The target was a bacterial single-stranded DNA-binding protein: MLNITATGNLVADPEQNTVQTSQGNLEVTKMRLLVNKKKGQEEIVTALDCSIWGNKGNPAMAYLKKGDQVTIAGAGNINTFTKQNGEAGASIEVNVQEYSLPPKPKEVNWQSSPRVPETNELPF

The starting nanobody (both chains are numbered sequentially) was: QVQLQESGGGLVQAGSSLRLACAATGSLSNIIMMGWYRQAPGKQRGMVAIITIRGTTNYADSVKGRFTISRDNAKNTVYLQMNSLKPEDTATYYCHATKLIIRGGFMSGDDYWGQGTQVTVSS

Every structure here, and every verdict on whether a swap helped, hurt or left binding alone, was computed rather than measured.

The first trial made the swap R103P in the nanobody's CDR3, and it scored below the starting design, which remained the baseline. The arginine had held no lasting contact with the target, yet with proline the nanobody could not be placed with confidence. Proline restricts the backbone, so it may have disturbed the loop in this version of the design.

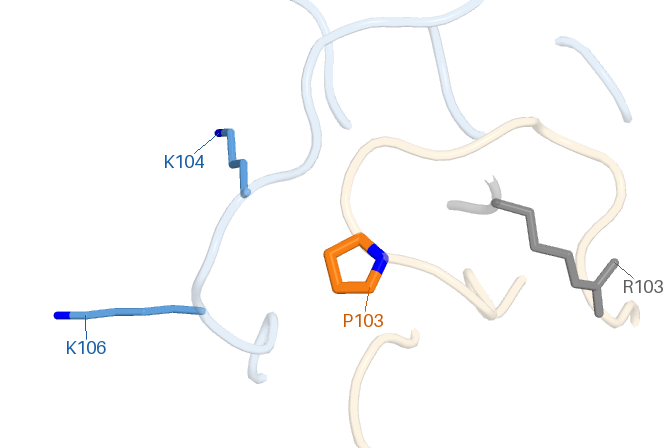
R103P, laid onto the earlier design's pose near target K104 and K106, with the old side chain in gray, the new one in orange and target residues in blue. Only one of the repeated predictions is pictured each time, with dashes for its possible hydrogen bonds; the discussion ignores those that don't recur across predictions.

Next came I31Q in CDR1, which also scored below the baseline. The isoleucine had rested against target W110, and the glutamine variant had no reliable binding position. A polar amide is probably a poorer partner for that broad aromatic ring than a branched hydrocarbon.

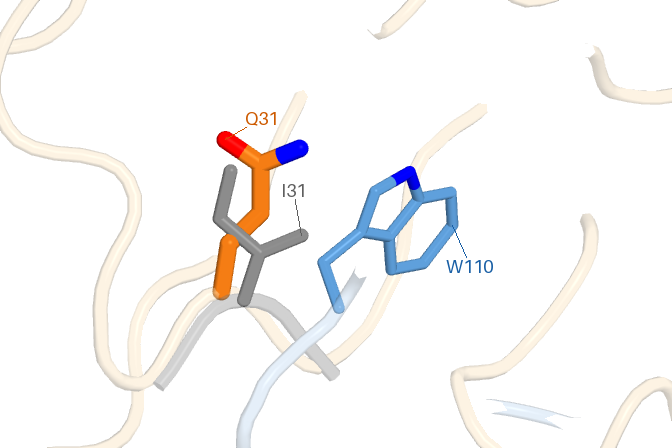
I31Q beside target W110.

A trial combining N30D and M33T in CDR1 with S108G in CDR3 scored about level with the baseline and was not kept. Binder N30 had hydrogen bonded to the backbone of target V108, while aspartate found no regular partner. Threonine took over methionine's contact with target N58, and binder position 108 only grazed target P59 either way. The bonds to V108 looked dispensable, unless another swap made up for them.

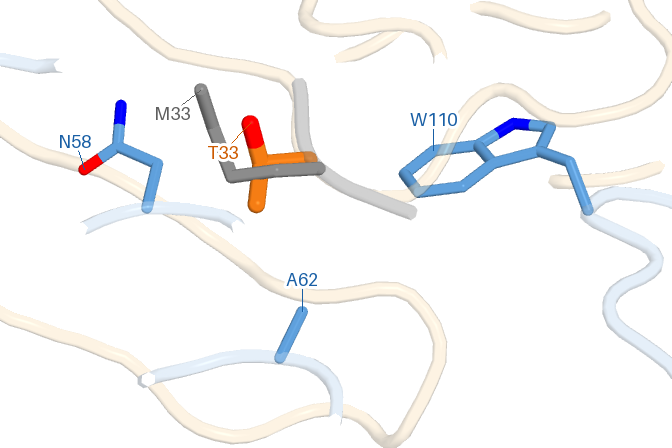
M33T with target N58, A62 and W110.

With M34L in CDR1, the design scored below the baseline. Like binder I31, the methionine had leaned on target W110, and replacing it left the complex uncertain. Leucine is also hydrophobic, which suggests that this spot depended on methionine's unbranched, flexible shape.

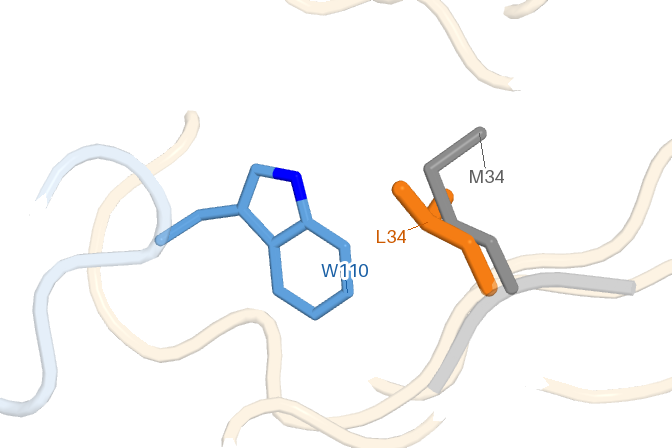
M34L beside target W110.

M33T in CDR1 was then combined with T98H and R103P in CDR3. The trio scored above the baseline and replaced it. Binder T33 kept the contact with target N58. Where T98 had only brushed target N58 and P59, the larger histidine settled against P59, and the binder's new proline lightly touched target P103 and K104.

A flat ring against a proline is a plausible source of the gain, but T98H was never tried alone, so the credit belongs to the group. R103P had hurt by itself and was now part of an improvement.

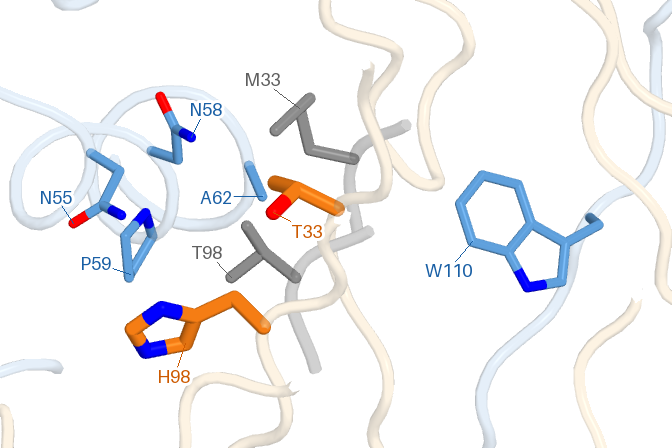
M33T and T98H with target N55, N58, P59, A62 and W110.

The next trial changed all three CDRs, with T33Q, N58M and G104I, and scored far below the baseline. Binder T33 had sat against target N58, the binder's own N58 had hydrogen bonded to target Q16, and G104 had skimmed the target loop from L101 to K104. The variant gave no trustworthy arrangement. Methionine cannot replace an amide's hydrogen bonding, and isoleucine may have crowded the loop, but the effects could not be separated.

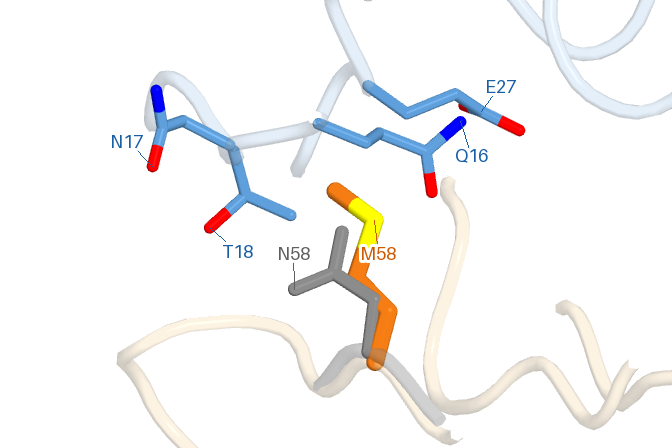
Binder N58M, laid onto the earlier design's pose, with target Q16, N17, T18 and E27.

H98D in CDR3 scored about the same as the baseline, so histidine stayed. Aspartate still lay against target P59. Elsewhere, binder I51 met target V116, the backbone of binder I53 hydrogen bonded to target S113, and binder H96 bonded to target N55. In this setting a small acid could stand in for the ring, perhaps helped by those adjustments.

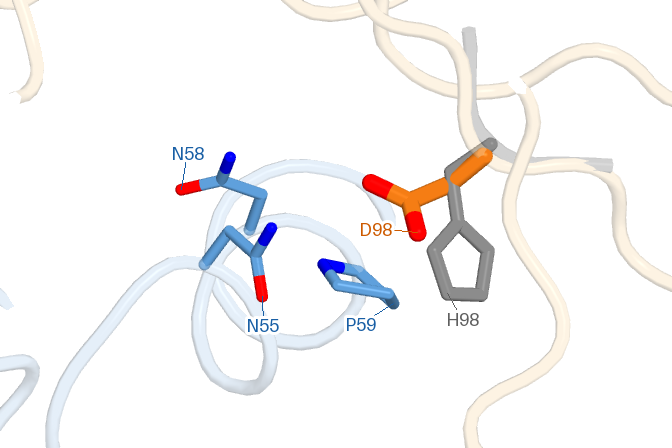
H98D with target N55, N58 and P59.

Together, L28I in CDR1, R54W in CDR2 and H96Q in CDR3 scored far below the baseline. Binder L28 had lacked a consistent partner, but H96 had rested on target N55. R54 had hydrogen bonded to the backbone of target A62 while lying against the similarly charged K65. The variant removed that pairing of like charges and still could not be positioned reliably. Losing arginine's reach to the backbone is one possible cause, though any of the swaps could have contributed.

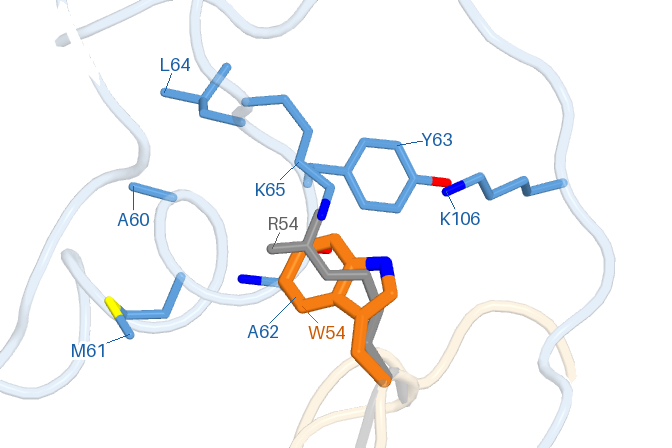
R54W, laid onto the earlier design's pose, with target residues A60 through K65 and K106.

N30T in CDR1 scored above the baseline and was carried forward. The asparagine had by now only grazed target E107 and V108, and threonine made no persistent contact. The gains appeared elsewhere: binder L28 met target Q111, S29 formed a backbone-to-backbone hydrogen bond with target W110, and I51 rested on target V116. Threonine, which branches close to the backbone, may have favored a loop shape that presented its neighbors better.

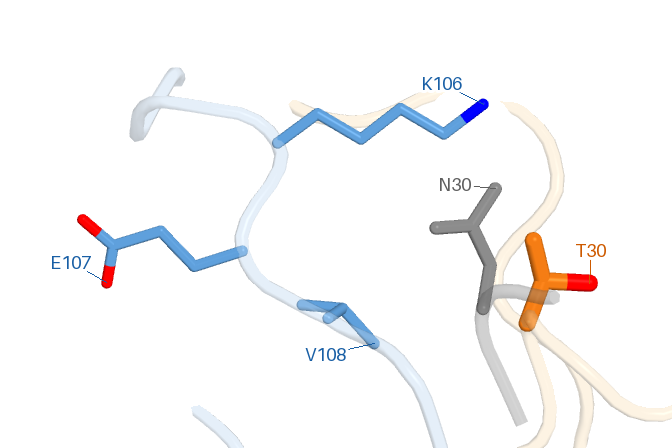
N30T with target K106, E107 and V108.

Another trial brought together I31V in CDR1, T52W in CDR2 and D111P in CDR3, and it scored far below the baseline. Binder I31 had contacted target W110, T52 had nestled against M61 and A62 in a target helix, and D111 had just reached target N55. No dependable complex emerged afterward. Tryptophan may have been too bulky for threonine's space, although the shorter valine or the rigid proline could also have been responsible.

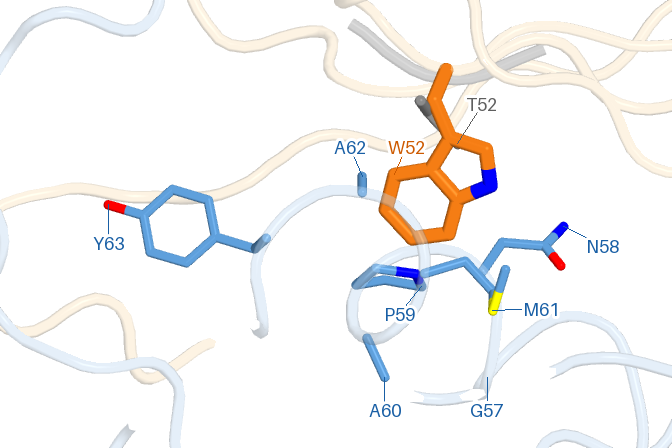
T52W, laid onto the earlier design's pose, with target residues G57 through Y63.

The CDR1 swap S29N scored roughly even with the baseline and was set aside. Serine's backbone bond to target W110 gave way to faint contacts with V108, N109 and W110, while binder I32 picked up target Y63. The loss and the gain may have offset each other.

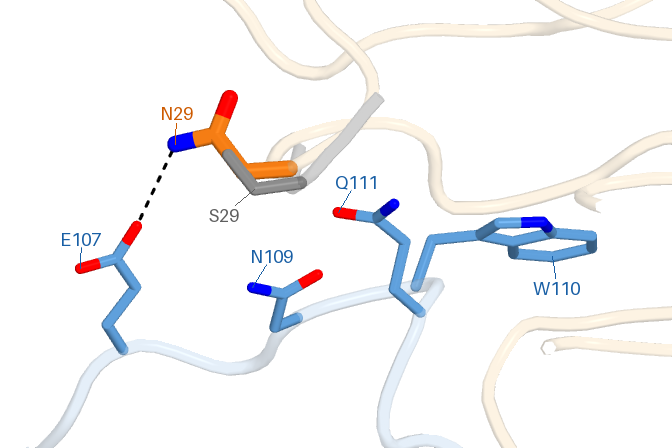
S29N with target E107, N109, W110 and Q111.

Y59D, in CDR2, made no clear difference to the score and was not adopted. Tyrosine and aspartate each only brushed target T18. Even this large change in size and charge was tolerated, probably because the position lay at the edge of the interface.

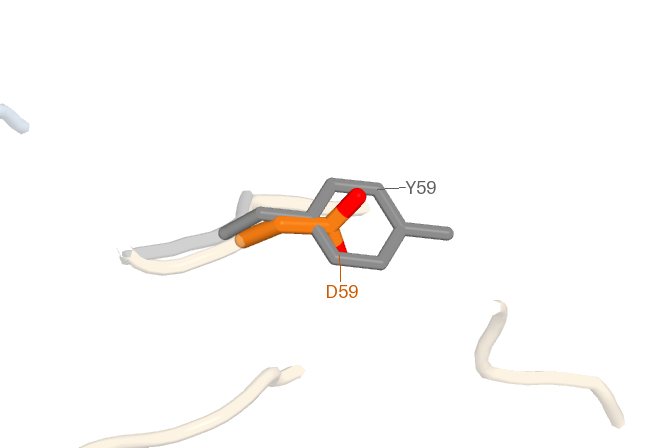
Y59D, with no target residue close enough to be drawn.

Back in CDR1, S29E scored on a par with the baseline, and serine stayed. Glutamate only skimmed target N109 and W110. The backbone bond to W110 disappeared, as did the contact between binder L28 and target Q111. Taken with S29N, this suggested that the bond was not essential.

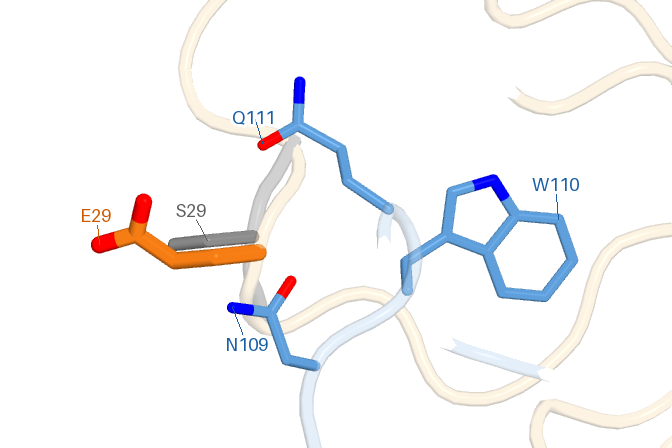
S29E with target N109, W110 and Q111.

The CDR3 swap G109V scored above the baseline and became part of it. Glycine had made no stable contact, whereas valine pressed against target P59, a nonpolar surface suited to its methyl groups. Binder N76 also gained a hydrogen bond to target Q111, while binder L28 left Q111 and M107 left P59. Valine seems to have taken over the job of covering that proline, with a net benefit.

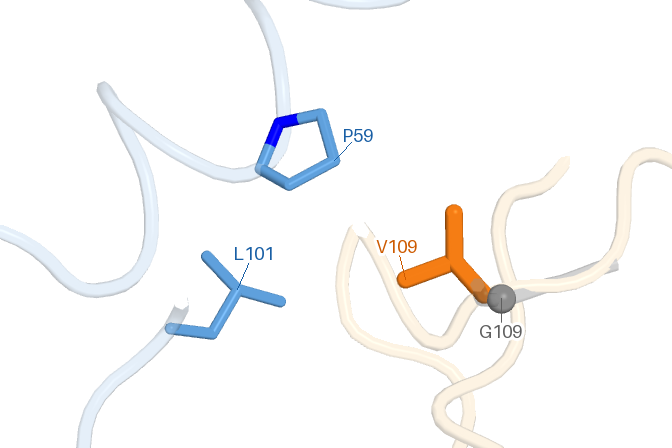
G109V with target P59 and L101.

G55L in CDR2 scored below the new baseline. Glycine had lightly touched target V116, but leucine found no steady partner. Binder I51 lost its contact with V116, and binder S70 lost target P117 and E118. The added bulk, or the loss of glycine's backbone freedom, may have displaced this part of the target's tail.

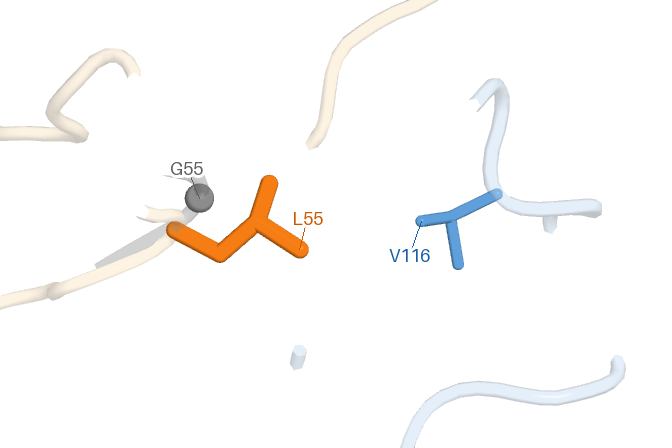
G55L beside target V116.

H98D was tried again in CDR3, now alongside N30T and G109V, and it scored far below the baseline. Histidine had been lying against both target N55 and P59, and aspartate kept only P59. Further along the loop, binder G105 lost its backbone bond to target L101, and F106 came away from target E98 and Y99. New contacts from binder I32 to target A62 and from M107 to target Y63 did not compensate. Since the same swap had been neutral earlier, the loop had probably come to depend on histidine as the design changed.

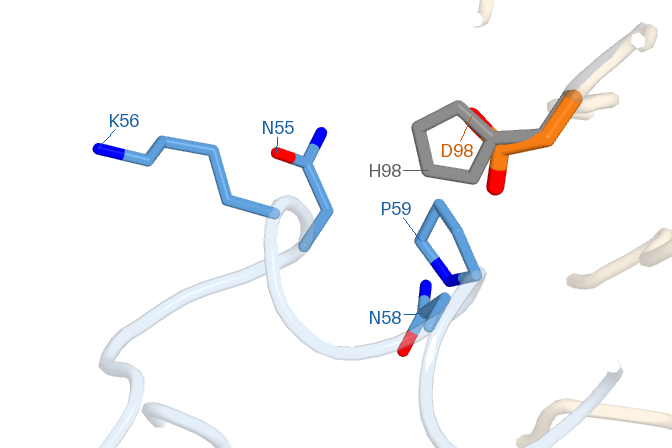
H98D with target N55, K56, N58 and P59.

The best design carried N30T, M33T, T98H, R103P and G109V. It scored far above the start, and its interface was predicted with moderate confidence. Its sequence was: QVQLQESGGGLVQAGSSLRLACAATGSLSTIITMGWYRQAPGKQRGMVAIITIRGTTNYADSVKGRFTISRDNAKNTVYLQMNSLKPEDTATYYCHAHKLIIPGGFMSVDDYWGQGTQVTVSS

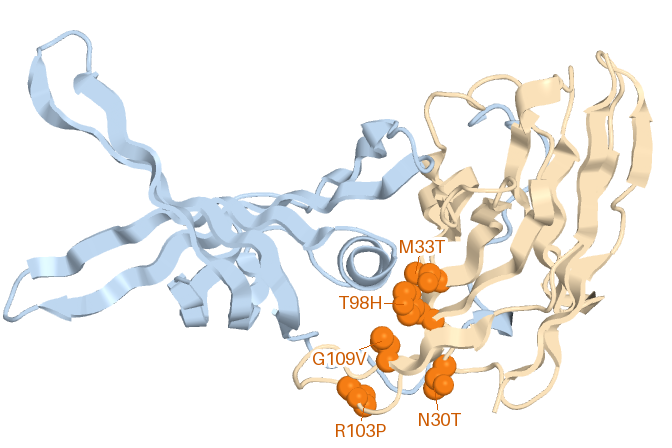
The whole final complex, with the target in pale blue, the binder in pale orange and the side chains that differ from the start as orange spheres.

For this target, the predictions favored close-fitting hydrophobic side chains around target W110, with isoleucine at binder position 31 and methionine at 34. Along the helical stretch from target N55 to Y63, they favored histidine at binder 98 and valine at 109 over P59, and accepted a compact threonine at 33. Threonine at binder 30 helped without a steady contact of its own. Binder T52, R54 and N58 supplied a small side chain, a long hydrogen bond donor and an amide, and look worth keeping, though each was changed only in company.

The modelled interface also relied on CDR3 backbone bonds to target Y99 and L101, with binder F106 and M107 providing hydrophobic cover. Framework residues took part too, although no swap tested them: binder Y37 bonded to target E27 and N58, R71 held the tail from W110 to V116, and R19 formed a salt bridge with target E118.

The predictions were indifferent to the swaps tried at binder 29 and 59. They disfavored glutamine at 31, leucine at 34 or 55, proline at 103 on its own and, in the best design, aspartate at 98. A swap judged in one design therefore needs judging again once the residues around it have changed.